The starting design is a 94-residue helical minibinder, modelled against a PRD domain-containing protein from Streptomyces.

Target sequence: MSSLIDLLAETVAQTSRPVSDDDRAELLVLLTLVEQQSADETLSPTQERRLAIAVHALAFVRRMRDGERLDDLGPEVFAEVPEERLRDVRQLLALYCTPRAQTPSETEVLLFALHFEAARQSTSALDLPA

Starting binder sequence: MSADELRKELAKKWFEKIKNLKDYAFFRKALIKAEKEGKLSAEIFISFLKQVAGAYYSKGKKGRGISKEEAEKIVKELEKDIKALEKAVKEEKQ

Backbone model:
């Protein structure tokens, strides 16, 4: 986990505020939950997929800390993810957010669910439809 | 040009340029749907571009399917486009 957060900090140095000590502490909690969910689903994400989730997670922890909200992505994007998967992610984000007196929007739930769905589909021999 | 017009231009450019990044195929498809419905905000799109920059940075560092030199060129291009869109968004909020 520490090596992923170090890679994240190196990766985002040119495009975002530097990763602070507070960011690292929050990321450690959140990404541990994310990796546990992946393990529970028997997912084997690539390093690039893990890094993508980490970049998103950094933005998420900062939005939650700052009380920022994202606009709705619309019903067609929600339809890309089974309801049981949204429910699983909602529970995961609640484990992170509730102790912090934070409440993730359904858009935040959807975005994390899309990352998990992408990880599931990347295990297929046919990653791109024709 | 407005922030939304710039976002639309950059979405057209980058969705095409990354169409062969297999790890992003599903996420790209979802964001294209949001774009078609007028639901892809600049903030979500900027976050996506930062993820793409991370992917190219990682691939170039390891030499996986792209040279380090070509990856650095793409990352620099992404950084420029990200900053331009962030600036346009900030100026419209003021």
């Amino acid at each position: 986990m520490s090596s992923l957060i170090d890679l994240l900090a190196e990766t985002v140095a040119q495009t975002s505020r530097p990763v602070s000590d507070d960011d690292r502490a929050e990321l450690l909690v959140l990404l541990t939950l994310v990796e546990q969910q992946s393990a529970d689903e028997t997912l084997s994400p690539t390093q690039e997929r893990r890094l993508a989730i980490a970049v998103h997670a950094l933005a998420f922890v900062r939005r939650m800390r700052d009380g920022e909200r994202l606009d709705d992505l619309g019903p067609e994007v929600f339809a890309e993810v089974p309801e049981e998967r949204l429910r699983d992610v909602r529970q995961l984000l609640a484990l992170y957010c509730t102790p912090r007196a934070q409440t993730p929007s359904e858009t935040e739930v959807l975005l994390f669910a899309l990352h998990f769905e992408a990880a599931r589909q990347s295990t297929s021999a046919l990653d791109l439809p024709a | 040009m407005s922030a939304d017009e710039l976002r639309k231009e950059l979405a057209k450019k980058w969705f095409e340029k990354i169409k062969n990044l297999k790890d992003y195929a599903f996420f790209r498809k979802a964001l294209i749907k949001a774009e078609k419905e007028g639901k892809l905000s600049a903030e979500i799109f900027i976050s996506f571009l930062k993820q793409v920059a991370g992917a190219y940075y990682s691939k170039g560092k390891k030499g996986r399917g792209i040279s380090k030199e070509e990856a650095e060129k793409i990352v620099k291009e992404l950084e420029k486009d990200i900053k331009a869109l962030e600036k346009a968004v900030k100026e419209e909020k003021q």

All structures and outcomes here are computed predictions, plausible but unconfirmed by measurement.

The binder sits on the target mainly through helices 2 and 3. In helix 2, F26, F27 and A30 gather around target L114, and K33 pairs with target E80. Helix 3 runs from I44, against the target loop carrying L70 and L73, past Q51, which hydrogen-bonds to target H115, to Y57 and K61 at target E10. Binder R64 forms a salt bridge with target E48, and helix 4 rests against target Q14 and T15. Edits always refer to binder positions.

## Trial 1: S47D

S47D is predicted to be advantageous relative to the start. The serine in helix 3 only grazes target H56 and A59, whereas the aspartate forms a salt bridge with target R63. Giving that arginine a negative partner probably explains the gain, although binder E79 slips off target T15. This variant becomes the current lead.

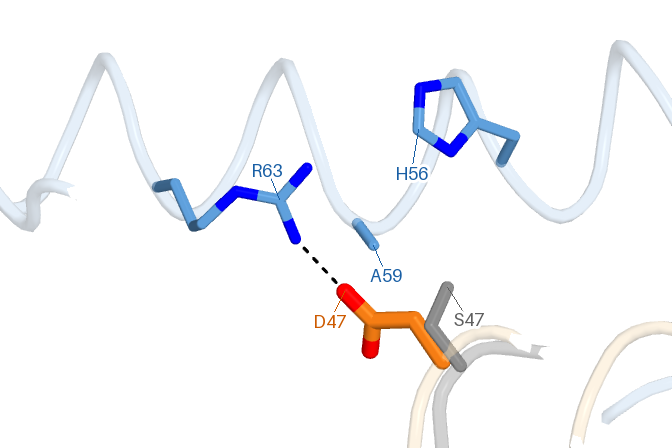
S47D near target H56, A59 and R63, with the old side chain in gray, the new one in orange and target residues in blue. Throughout, dashed lines are the polar contacts of just the one model drawn; some don't hold up in repeat predictions, and the text doesn't count them.

## Trial 2: K22N

K22N leaves predicted binding about the same. Neither lysine nor asparagine keeps a steady hold on the target from this loop position, so removing the charge seems to matter little. Binder V75 picks up a contact with target Q14, to no evident benefit. The edit is not kept.

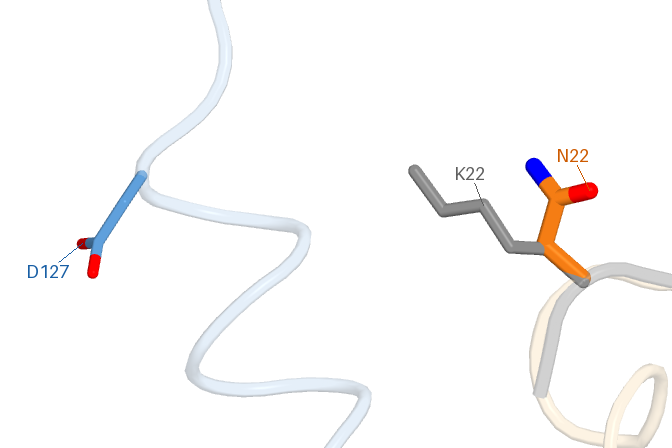
K22N, shown with target D127.

## Trial 3: G54L+E79H

G54L+E79H is computed to be strongly unfavorable. In helix 3, G54 lies just within reach of target T11 and L51, while leucine presses against target V12 and V55. In helix 4, the histidine touches target T15 where the glutamate touched Q14. Binder Y57 loses its hydrogen bond and packing with target E10, and K50 leaves target T15. A bulky residue may be propping helix 3 away, though the two edits are not separated. Both are dropped.

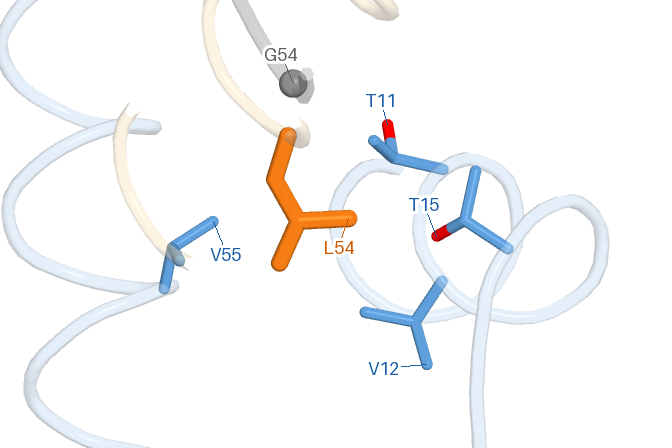
G54L among target T11, V12, T15 and V55.

## Trial 4: F26N+A34F

With F26N+A34F, predicted binding is much weaker. F26 spreads its ring across target E80, L114, E117, A118 and Q121, and asparagine offers only a hydrogen bond to Q121. Further along helix 2, A34 just brushes target L73 and V77, whereas phenylalanine lies against both and reaches L110. Lost packing at 26, excess bulk at 34 or their combination could be responsible. The current lead stands.

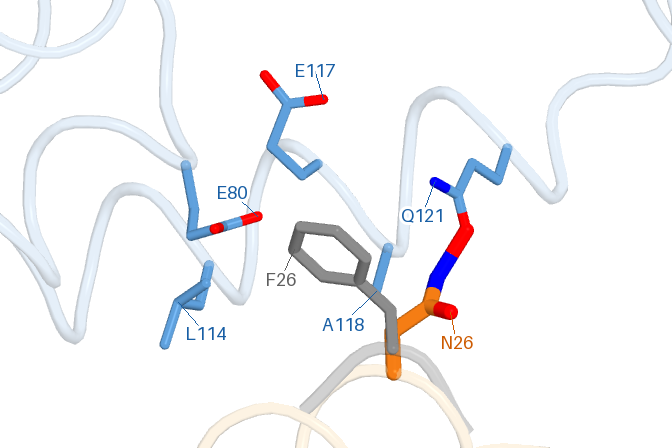
F26N against target E80, L114, E117, A118 and Q121.

## Trial 5: G54A+S58L

G54A+S58L is computed to be favorable. The original glycine and serine in helix 3 hardly meet the target. Now the methyl of A54 rests on target L51, and L58 covers target Q47, E48 and L51. Binder I44 also gains target L111. Added nonpolar surface around target L51 is the likely benefit, though neither edit can be credited alone. Both join S47D in the current lead.

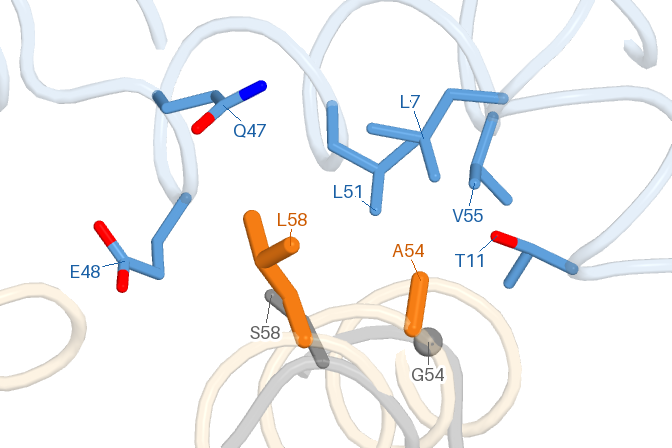
S58L and G54A with target L7, T11, Q47, E48, L51 and V55.

## Trial 6: K33F+L58T

K33F+L58T is predicted to be damaging. Phenylalanine at 33 in helix 2 still lies against target E76 and E80 but cannot make the lysine's salt bridge to E80. The shorter threonine at 58 only skims target E48 and L51, giving up the leucine's packing on them and on Q47. Either loss could account for the result, and neither edit is kept.

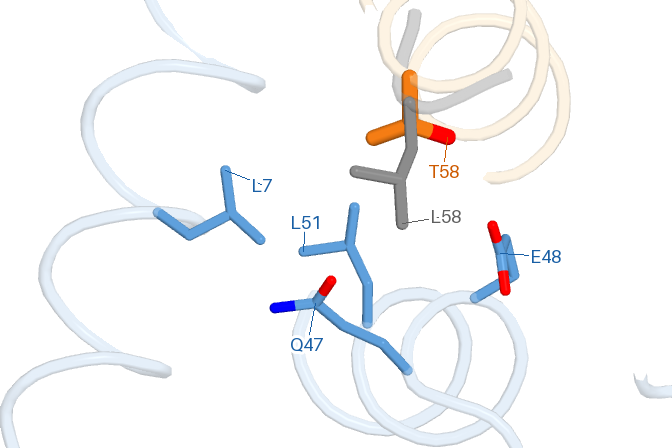
L58T beside target L7, Q47, E48 and L51.

## Trial 7: D47W

Predicted binding is far weaker with D47W. In the current lead, D47 hydrogen-bonds to target H56 and pairs with target R63. Tryptophan keeps a hydrogen bond to H56 and leans on H56 and target L111, but the salt bridge goes. Binder I44 also loses target L111, and A54 loses target L51. The large, uncharged ring seems to disturb the seating of helix 3, so the aspartate stays.

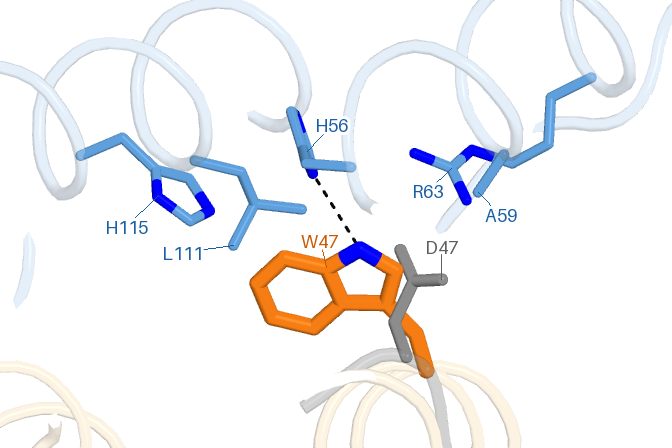
D47W surrounded by target H56, A59, R63, L111 and H115.

## Trial 8: K33R+Q51G

K33R+Q51G is predicted to be tolerated, with no gain. Arginine preserves the salt bridge to target E80, as expected of another long, positive side chain. Glycine at 51 gives up the hydrogen bond to target H115 and most of the packing on target A52 and V55. Binder Y24 and F27 gain target A52 and L111, respectively, which may compensate, while F26 leaves target E80. The current lead is unchanged.

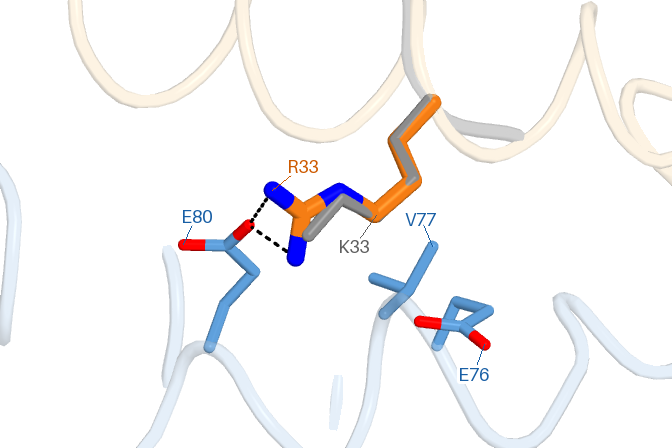
K33R near target E76, V77 and E80.

## Trial 9: A54L+K59Y

A54L+K59Y is predicted to be severely damaging. Leucine at 54 adds target V55 to the alanine's contact with L51, but binder Y57 again comes off target E10, and I44 loses target L111. Position 59 goes from no lasting contact to a faint one with target E48. Since Y57 suffers the same loss in both trials containing L54, crowding at 54 is the likelier cause. The pair is discarded.

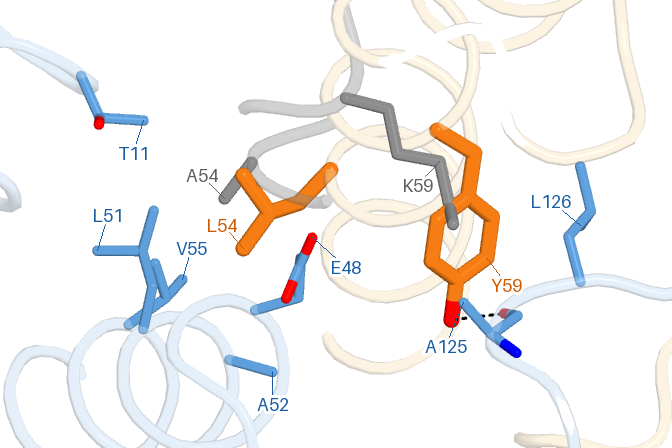
A54L and K59Y with target residues including T11, E48, L51, A52 and V55.

## Trial 10: K29L+Y57F

K29L+Y57F is computed to be neutral. Leucine at 29 in helix 2 loses the lysine's salt bridge with target E80 and finds no replacement, and binder F26 also leaves E80. Phenylalanine at 57 lacks the hydroxyl that bonds to target E10 but still lies on E10 and T11. This suggests that both polar contacts are dispensable here. Neither edit is carried forward.

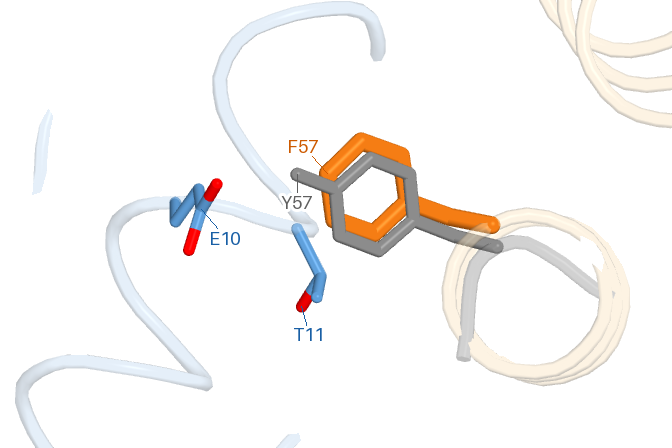
Y57F against target E10 and T11.

## Trial 11: E37K+I44V

Predicted binding hardly changes with E37K+I44V. Lysine at 37 in helix 2 turns a like-charge approach to target E76 into a salt bridge. Valine at 44, though smaller than isoleucine, still meets target L70, L73 and L111. The better charge match brings no net gain, which the contacts do not explain. The current lead keeps E37 and I44.

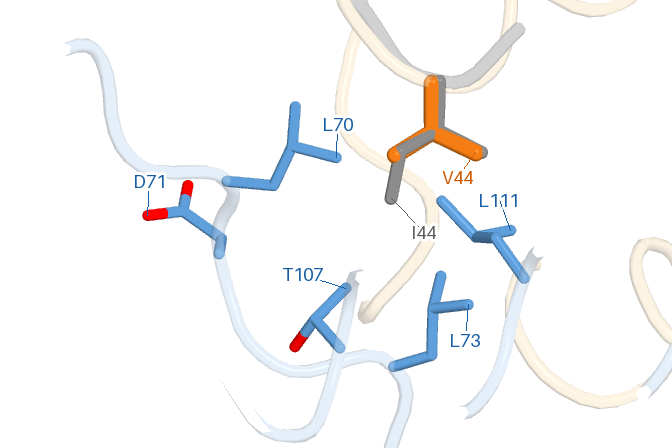
I44V with target L70, D71, L73, T107 and L111.

## Trial 12: K39R

K39R is predicted to be tolerated but no better. The loop lysine rests on target L73, and arginine keeps that contact while adding target G74 and a salt bridge with D72. Surface salt bridges compete with water, which may be why this one adds so little. The lysine is retained.

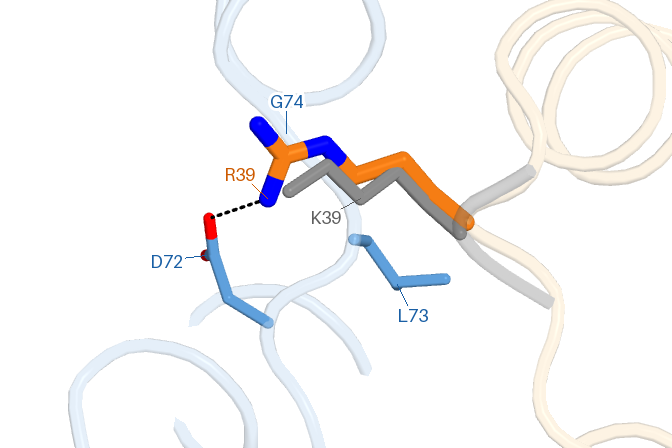
K39R beside target D72, L73 and G74.

## Trial 13: F27N+K39R

F27N+K39R is computed to be about level with the current lead. R39 repeats its contacts with target D72, L73 and G74. Asparagine at 27 trades the ring's packing on target L114 and H115 for a hydrogen bond to target R49. As K39R alone is neutral, that trade appears to cost little, perhaps because the new bond offsets the lost packing. Neither edit is adopted.

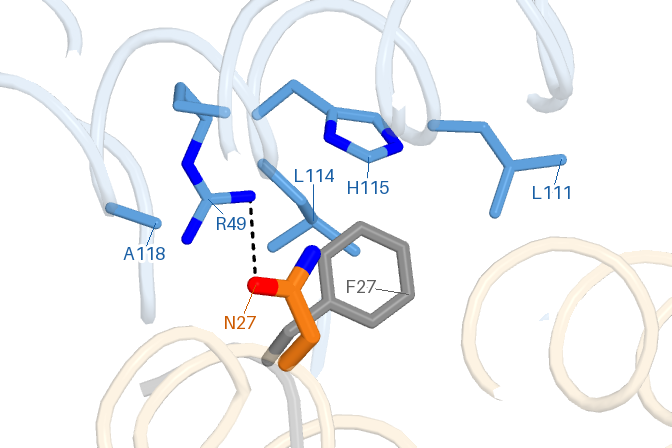
F27N among target R49, L111, L114, H115 and A118.

## Trial 14: Y24F+A55V

Predicted binding is stronger with Y24F+A55V. The loop tyrosine only brushes target R49 and A52, whereas phenylalanine settles on A52. In helix 3, binder A55 has no steady partner, and valine reaches target E48. Binder F27 gains target L111 and K59 gains target E48, although D23 comes near that glutamate's like charge. Closer nonpolar packing plausibly explains the improvement, with each edit's share unknown. Both enter the current lead.

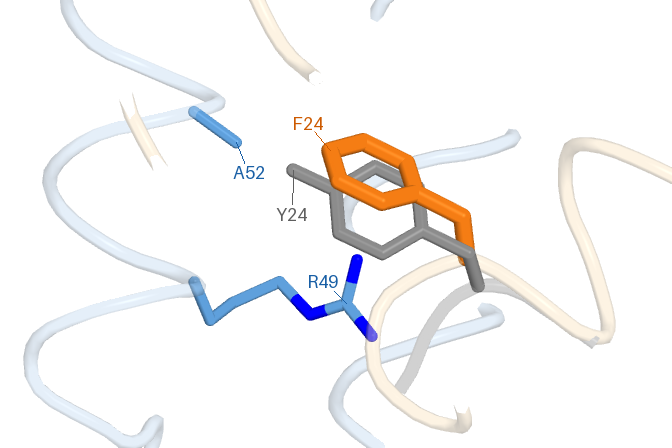
Y24F next to target R49 and A52.

## Trial 15: I82K

I82K is predicted to be tolerated, without benefit. The isoleucine in helix 4 rests on target T15, which the lysine scarcely reaches. Binder E79 takes up contact with T15, while K50 loses target T15 and S16 and I44 loses target L111. The contacts around T15 seem able to rearrange at little cost. The isoleucine remains.

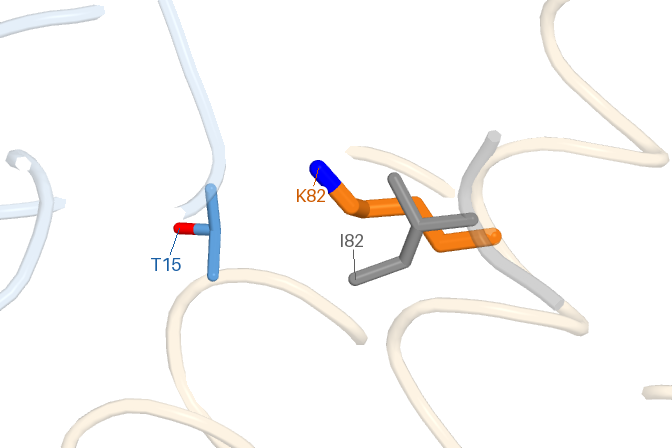
I82K beside target T15.

## Trial 16: F26N+L31G

The computed effect of F26N+L31G is negligible. In place of the ring's broad packing, N26 hydrogen-bonds to the backbone of target L114 and touches A118. Glycine at 31 removes a marginal contact with target L73. Binder A30 loses target L114, and F27 and I44 lose target L111, while D47 regains a salt bridge to target R63 that has lapsed in the current lead. Tolerance of F26N here points toward A34F as the problem in trial 4, though the backgrounds differ. The edits are not kept.

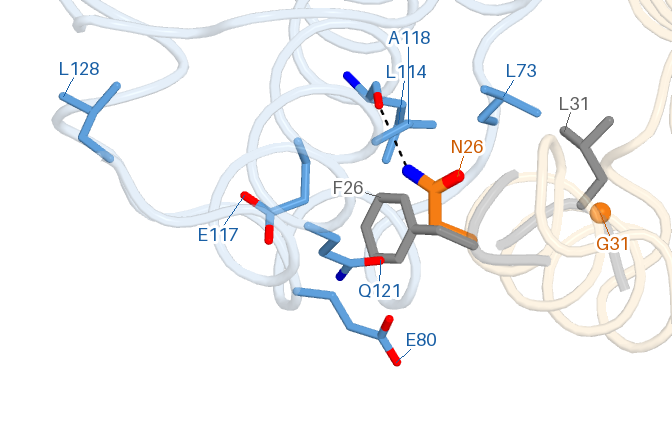
F26N and L31G with target residues including L73, E80, L114, A118 and Q121.

## Trial 17: K29W

K29W makes little difference to predicted binding. In the current lead, K29 is only loosely in touch with target E80. Tryptophan lies against that glutamate while binder F26 loses it, so one ring may simply be replacing another. The current lead stands.

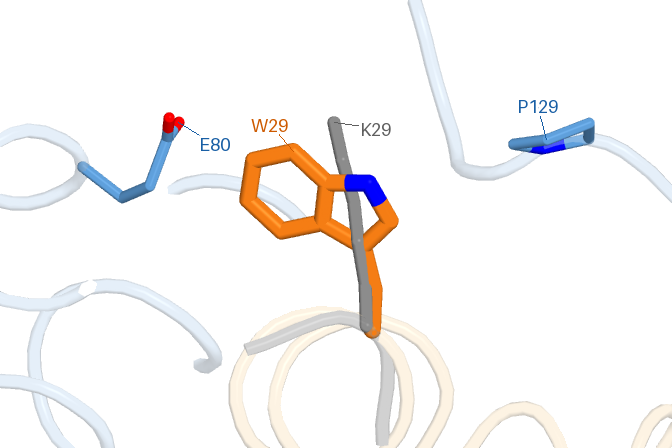
K29W near target E80 and P129.

## Trial 18: D47M+A54V

D47M+A54V is computed to be highly unfavorable. Methionine lies on target H56 and A59 but loses the aspartate's hydrogen bond to H56. The branched valine at 54 meets target T11 and V55 as well as L51, while binder Y57 loses packing on target E10 and I44 loses target L111. Both edits echo earlier setbacks, so a missing carboxylate, crowding at 54 or both may be responsible. Neither is kept.

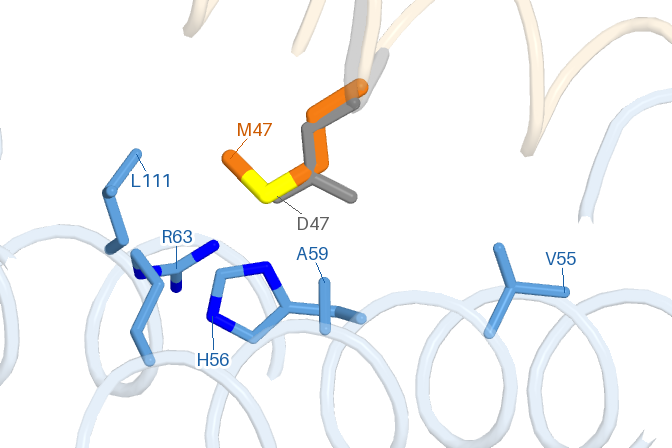
D47M among target V55, H56, A59, R63 and L111.

## The best design and what the target favors

The best design is Y24F+S47D+G54A+A55V+S58L. Its predicted binding is far stronger than that of the start, and its interface is modelled with confidence.

Final binder sequence: MSADELRKELAKKWFEKIKNLKDFAFFRKALIKAEKEGKLSAEIFIDFLKQVAAVYYLKGKKGRGISKEEAEKIVKELEKDIKALEKAVKEEKQ

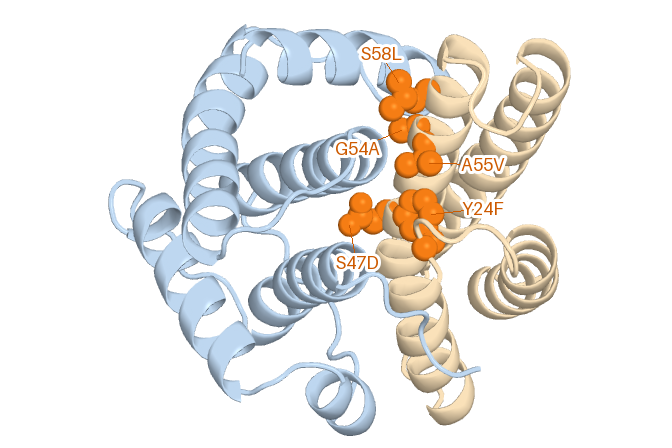
The whole final complex, with the target in pale blue, the binder in pale orange and side chains that differ from the start as orange spheres.

The predictions favor a closely seated binder helix 3. Position 47 does best with aspartate, facing target H56 and R63. This is the only gain traced to a single edit, although the final model retains just the hydrogen bond to H56. Around target E48, L51 and A52, nonpolar side chains of fitting size are favored: alanine at binder position 54 together with leucine at 58, and phenylalanine at 24 together with valine at 55.

The rest of the interface appears more forgiving. Binder F26 and F27 cover the patch around target L114, yet each can become asparagine in at least one combination. Position 44 accepts isoleucine or valine, 57 accepts tyrosine or phenylalanine, and 33 pairs with target E80 as lysine or arginine. Extra salt bridges from 37 or 39 bring no computed gain.

The predictions argue against leucine or valine at binder position 54 and large nonpolar residues at 47. They also caution against phenylalanine at 34, and against losing the charge at 33 together with the leucine at 58. Of these, only D47W is tested alone. In several of the worst variants, a larger side chain gains contacts of its own while other helix 3 residues lose theirs, so the predictions favor filling gaps only as far as the neighboring contacts allow.